Designing a minibinder against an alphaproteobacterial protein

The target was a protein from Alphaproteobacteria annotated as "RNA signal recognition particle 4.5S RNA", possibly a single domain of it. Its site was a largely helical surface of methionines and aromatic residues, bordered by charged side chains.

Target sequence: MAYTQIMAAAVPTANKDAYLAHAKAAAALFRKHGALSVVENWGNEVPDGEMTSFPLAVKCQPDETVVIGWISWPDKATHDKAWEVMMPEMHKMGEMPFDGKRMIFGTFDVILEA

Starting binder, 68 residues: SNDYEPKARIEGGRIYLEIFRKSDNEKVAEVVYEEENGRFRKIKEEISKELSKDKVRSILMKAVFEIN

Structure prediction before any mutation:
Amino acid sequence: MAYTQIMAAAVPTANKDAYLAHAKAAAALFRKHGALSVVENWGNEVPDGEMTSFPLAVKCQPDETVVIGWISWPDKATHDKAWEVMMPEMHKMGEMPFDGKRMIFGTFDVILEA
Amino acid sequence: SNDYEPKARIEGGRIYLEIFRKSDNEKVAEVVYEEENGRFRKIKEEISKELSKDKVRSILMKAVFEIN
């Protein structure tokens, strides 16, 4: 049924406004092509951890903030079809205000919605 | 991924999305889009049998964020 696209990144804290501007442009494309919602979250209380944590997972540096975003899709087929159309436009959007090589990304089946 | 290196470039109104196998630098996927009249059209898609369309999509999606 529902399908979630999730990303996590370390964004230079000083780049918050640039990040939001890029996120808004991407969100408009996702919404145009059938995303049900787009949520971006700026880290607030994010524990450092020892064995693992969000900061460790994205190799967050002292001058960076952890960001978690997700896109709700009605199903996988809609997600896949949307990306076939959006792939070139997303690649053309240009430079990201964060180190994309440290970003983690995946897609997930929704198994509980309460 | 650890095994594959994605590359993307924009030239002459075309976007070239390529995936190379790291072990021998062989191209194992290529997807090419052409911009015409403000729209993108896929003009080439070649994917090695070792990769699924889902895998290619996930690799190229992550590449959006890796290219600066």

The binder's helix lay against target Trp83, Met87 and their neighbours, while its strands covered target Pro88, His91 and Lys92. All structures and binding effects described here were predicted by a model, not measured in a laboratory. Each trial altered the reference, meaning the best design so far, and its changes were carried forward only if it ranked better.

Trial 1 changed binder leucine 17 to serine, and the design ranked worse. From its strand, Leu17 had rested against target His91, which the small, polar serine hardly reached. Binder Ile15 picked up contact with that ring, apparently too little to compensate.

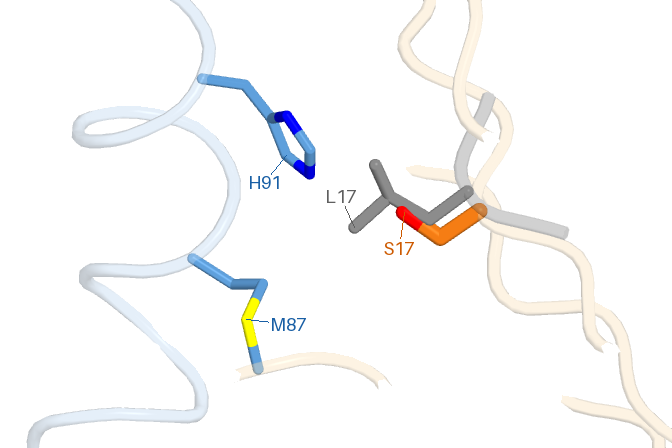
Leucine 17 to serine, with the old side chain gray, the new one orange, and target Met87 and His91 blue. The close-ups each come from a single predicted structure, whose polar contacts are dashed; the description keeps to bonds found in a majority of the models.

In trial 2, binder phenylalanine 65 to valine weakened the modelled interaction. The ring had extended from the helix to target Met96 and Met103, whereas valine reached only Met103. Being hydrophobic was probably not enough without the size to span both.

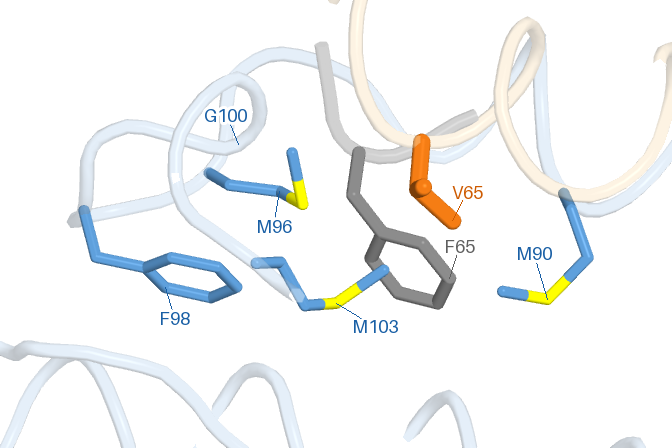
Phenylalanine 65 to valine, near target Met96 and Met103.

Trial 3 combined binder aspartate 54 to leucine with leucine 60 to tyrosine, and scored far below the reference. Asp54 had formed a salt bridge with target Lys76, and Leu60 had lain against target Met87. The variant could not be placed reliably, so neither change could be singled out.

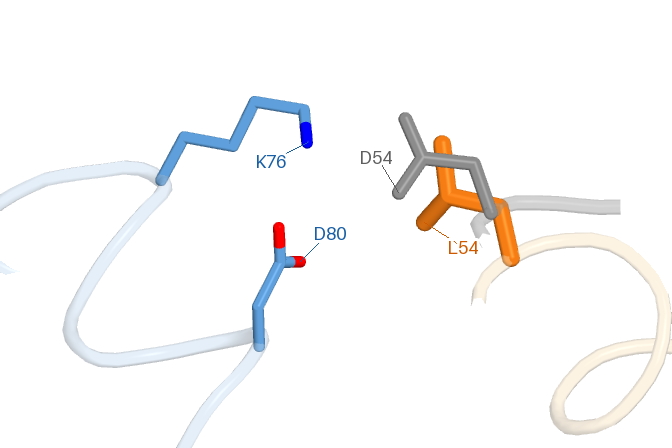
Aspartate 54 to leucine, near target Lys76 and Asp80.

With binder arginine 57 to phenylalanine, trial 4 was predicted to bind worse. The new ring on the helix met target His79, Trp83 and Met87, but arginine's salt bridge to target Asp80 disappeared, as did the one from binder Asp54 to target Lys76. The added packing seemingly did not repay the lost charge pairing.

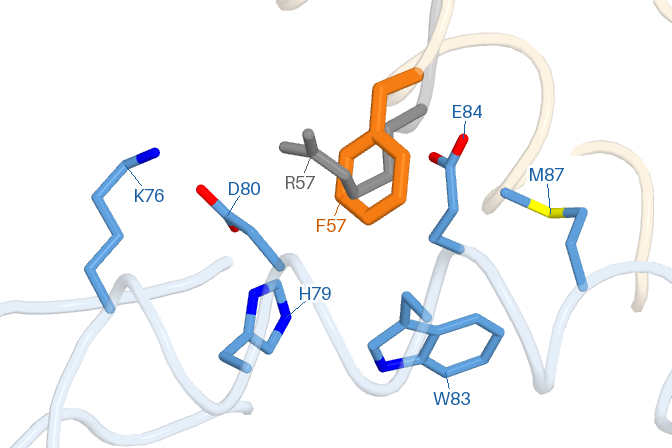
Arginine 57 to phenylalanine, near target His79, Asp80, Trp83 and Met87.

Trial 5, binder leucine 60 to isoleucine, ranked far worse. Isoleucine still touched target Met87, but binder Tyr33 and Met61 no longer did. These isomers differ in where they branch, and branching nearer the backbone may have disturbed the whole cluster around Met87.

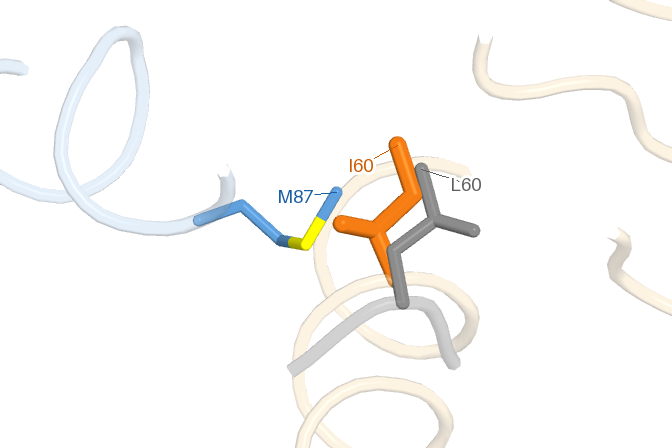
Leucine 60 to isoleucine, beside target Met87.

Trial 6 changed binder methionine 61 to isoleucine, and the modelled interface improved. This helix position gave up target His79 but retained Trp83, Met87 and Phe105. A shorter, less flexible hydrophobic side chain may have fitted that patch more neatly. The Ile61 design became the reference.

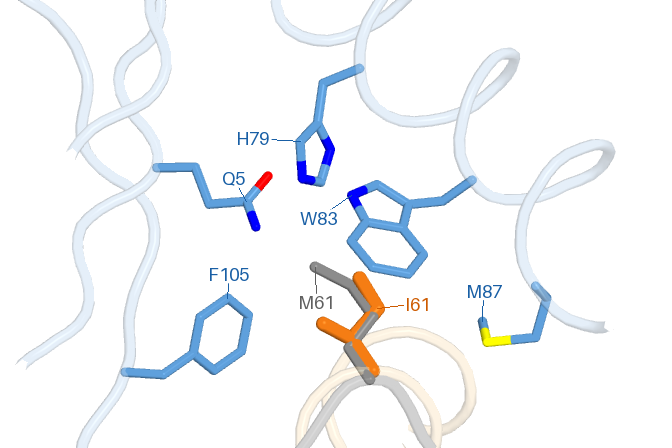
Methionine 61 to isoleucine, near target His79, Trp83, Met87 and Phe105.

In trial 7, binder phenylalanine 65 to aspartate made the modelled interaction much weaker. Aspartate lost target Met96, kept Met103, and gained contact with Phe98 and a backbone hydrogen bond to Gly100. The cost of putting a charge among nonpolar side chains probably outweighed those additions.

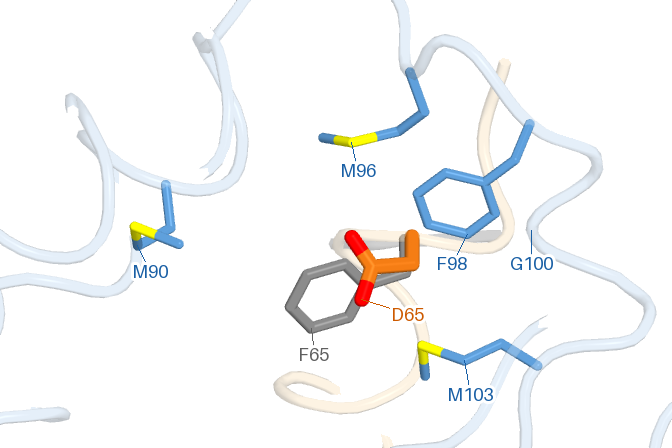
Phenylalanine 65 to aspartate, near target Met96, Phe98, Gly100 and Met103.

Trial 8, binder alanine 63 to glycine, ranked about level with the reference. Both residues only grazed target His91, so the methyl group likely contributed little to the interface.

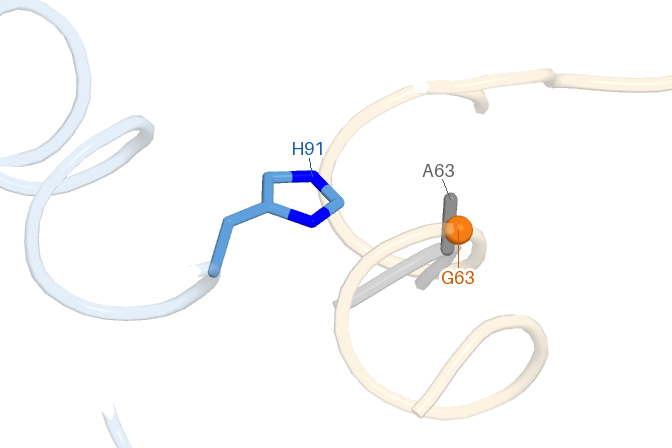
Alanine 63 to glycine, near target His91.

Trial 9 paired binder tyrosine 33 to phenylalanine with isoleucine 61 to serine, and the modelled interface deteriorated sharply. The ring at strand position 33 kept target Pro88 but exchanged Met87 for Glu84. Serine held on to target Trp83 while losing Met87 and Phe105. Thinner hydrophobic packing was a plausible cause, though this trial did not separate the changes.

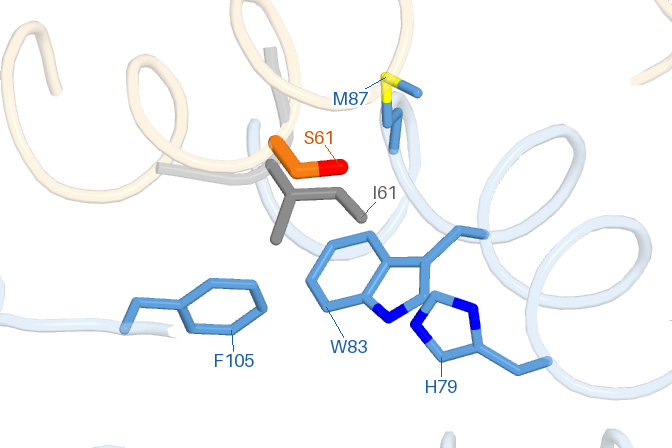
Isoleucine 61 to serine, near target Trp83, Met87 and Phe105.

Changing binder aspartate 54 to tyrosine in trial 10 gave a design that scored below the reference. The salt bridge with target Lys76 gave way to a glancing touch, and binder Arg57 left target Trp83. This suggested that the negative charge was useful, even with target Asp80 nearby.

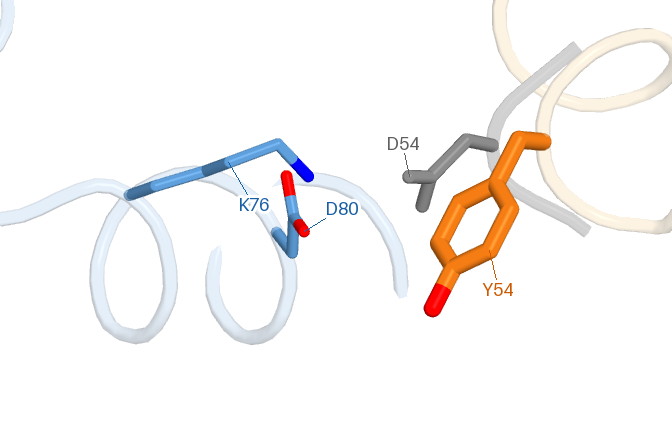
Aspartate 54 to tyrosine, near target Lys76 and Asp80.

Trial 11 changed binder isoleucine 15 to leucine and asparagine 68 to histidine, leaving predicted binding essentially unchanged. Leu15 kept target Pro88 and added His91. At the binder's tail, His68 hydrogen-bonded to the backbone of target Gly94 and Glu95, which asparagine had only brushed. Losses at target His91, from binder Leu17 and Leu60, may have offset these gains, and neither change was kept.

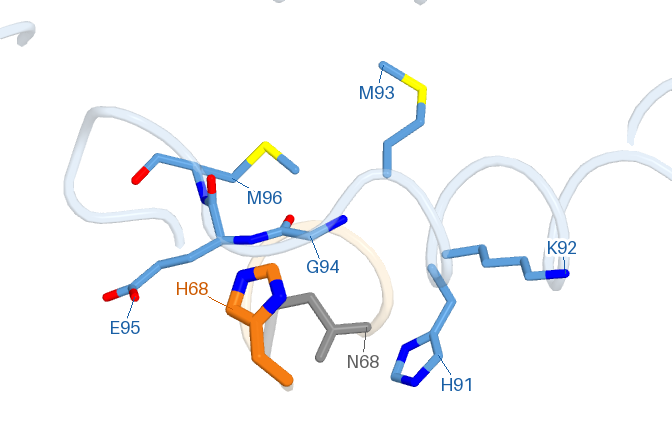
Asparagine 68 to histidine, near target Gly94, Glu95 and Met96.

Trial 12, binder leucine 60 to proline, was predicted to bind far worse. In the reference, Leu60 touched target Met87 and made a backbone hydrogen bond to target His91, but the variant had no dependable placement. Proline lacks the amide hydrogen that a helix relies on, so it may have distorted this one.

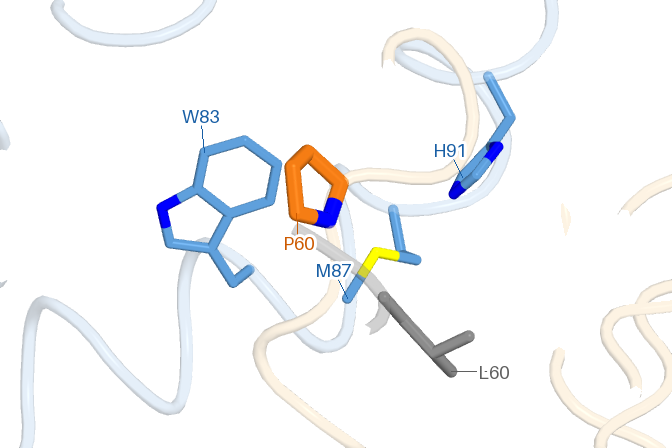
Leucine 60 to proline, overlaid on the earlier design's pose, near target Trp83, Met87 and His91.

In trial 13, binder aspartate 54 to proline together with phenylalanine 65 to aspartate ranked far worse. The changes removed the partner of target Lys76 and the ring between target Met96 and Met103, and the model could not settle on a binding arrangement. Asp65 had been very damaging alone, so proline's share remained unclear.

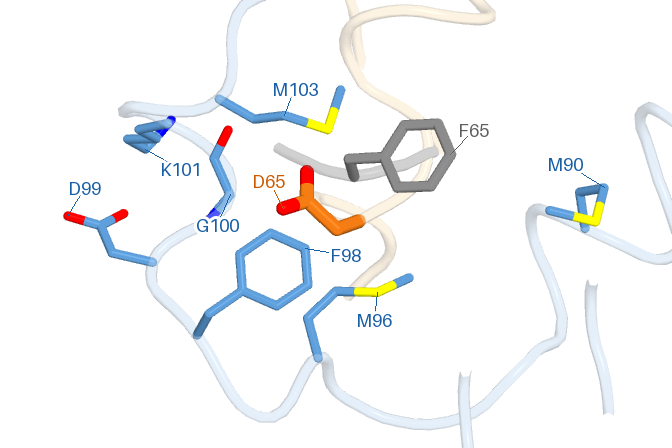
Phenylalanine 65 to aspartate, overlaid on the earlier design's pose, near target Met96 and Met103.

Trial 14 changed binder leucine 17 to asparagine, and the modelled interaction got weaker. A hydrogen bond to target His91 replaced the packing against it. Taken with serine, this suggested that the position was better served by nonpolar contact, even when a polar group found a partner.

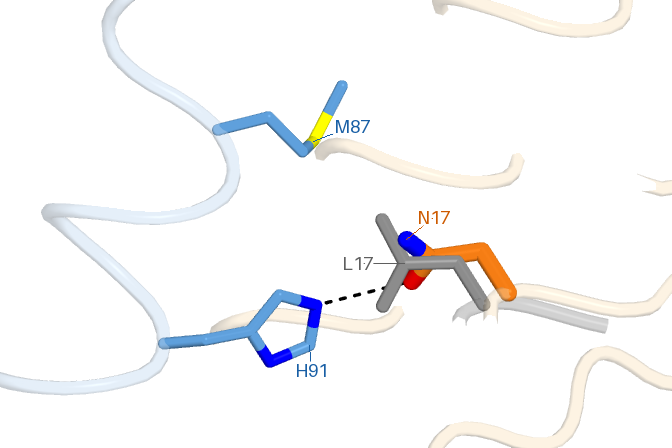
Leucine 17 to asparagine, near target Met87 and His91.

Trial 15, binder lysine 42 to threonine, scored about the same as the reference. The strand residue lost its salt bridge with target Glu84 and made no lasting contact in return. Binder Lys53 paired with Glu84 instead, which may explain the tolerance. Lys42 stayed.

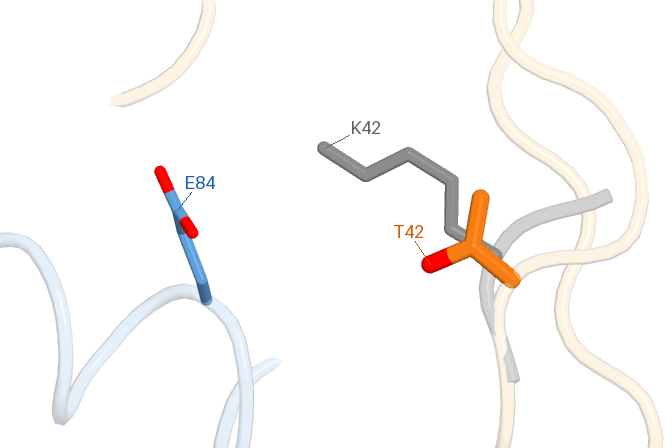
Lysine 42 to threonine, near target Glu84.

In trial 16, binder isoleucine 61 to serine on its own scored far below the reference. Serine still touched target Trp83 and Met87 but lost Phe105, and its hydroxyl probably suited this oily patch poorly. A loss like that in trial 9 therefore did not require the change at binder position 33.

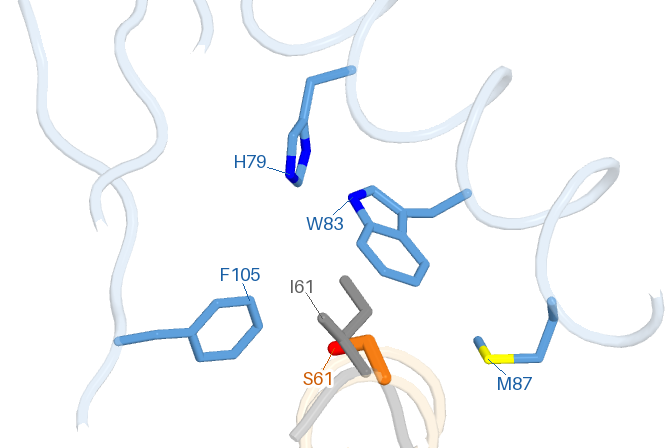
Isoleucine 61 to serine, near target His79, Trp83, Met87 and Phe105.

Trial 17 joined binder glutamate 66 to lysine with asparagine 68 to leucine, and the modelled interface deteriorated greatly. Position 66 added target Gly100 and stayed against Lys101, now with a like charge. Leu68 left the edge of the target loop for target His91, which binder Leu17, Leu60 and Val64 ceased to engage. Repulsion, rearrangement or both could have been responsible.

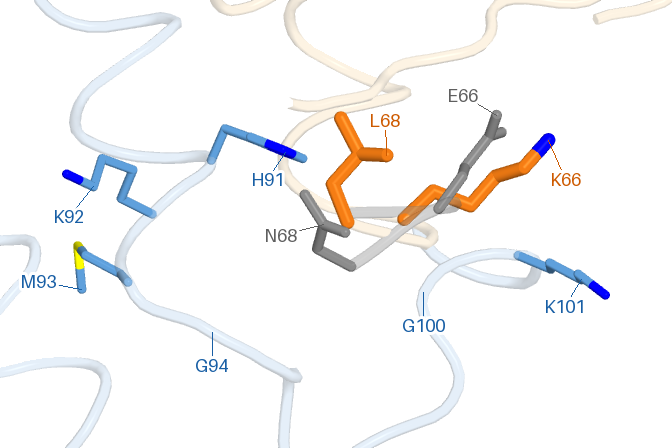
Glutamate 66 to lysine and asparagine 68 to leucine, near target His91, Gly100 and Lys101.

Trial 18 changed binder phenylalanine 40 to tryptophan and isoleucine 67 to histidine, and the modelled interaction got stronger. Phe40 had lain on target Pro88 and Glu89, while the larger ring covered Pro88 and Lys92. His67 lightly touched target His91, Gly94 and Glu95, where isoleucine had made no stable contact. Tryptophan's broad face can suit a lysine's long side chain, and histidine may suit an exposed tail, but neither change was tested alone. Both were kept.

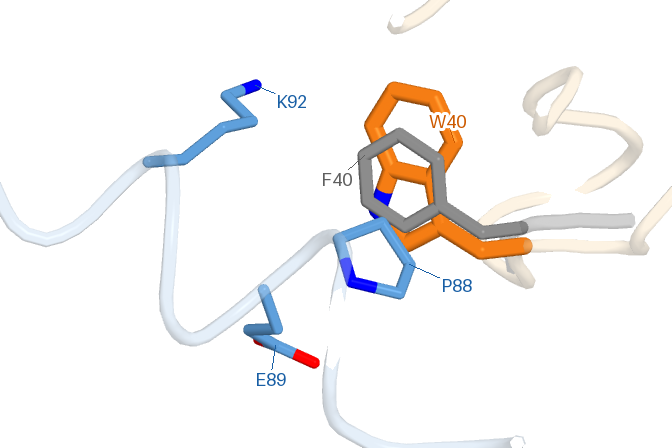
Phenylalanine 40 to tryptophan, near target Pro88, Glu89 and Lys92.

That design was the best overall, carrying Trp40, Ile61 and His67. It ranked better than the start, and its interface was predicted with confidence.

Final binder: SNDYEPKARIEGGRIYLEIFRKSDNEKVAEVVYEEENGRWRKIKEEISKELSKDKVRSILIKAVFEHN

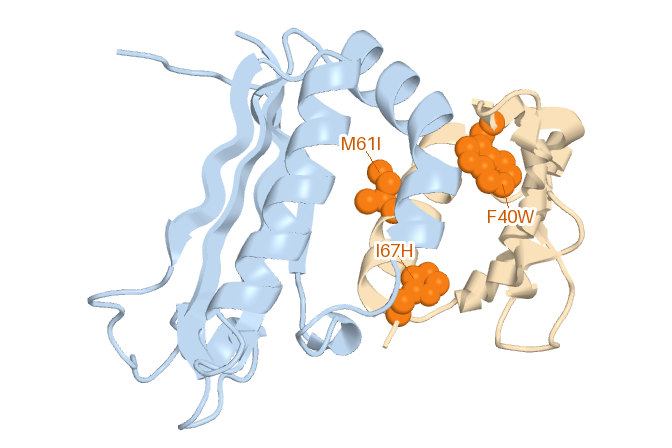
The final complex, with the target pale blue, the binder pale orange, and side chains that differ from the start as orange spheres.

Against this target, the predictions favored a binder helix with closely fitted hydrophobic side chains: leucine at 60 against target Met87, isoleucine at 61 against target Trp83, Met87 and Phe105, and phenylalanine at 65 across target Met96 and Met103. On the strands, they favored nonpolar Leu17 against target His91, and Trp40 over target Pro88 and Lys92, at least when accompanied by binder His67. At the rim, they preferred complementary charges, with binder Asp54 facing target Lys76, binder Arg57 facing target Asp80 and, less certainly, binder Glu66 facing target Lys101.

Binder positions 42 and 63 tolerated the smaller residues tried. The predictions argued against polar or charged residues at 17, 61 and 65, a smaller side chain at 65, isoleucine or proline at 60, and trading the salt bridges at 54 and 57 for aromatic bulk.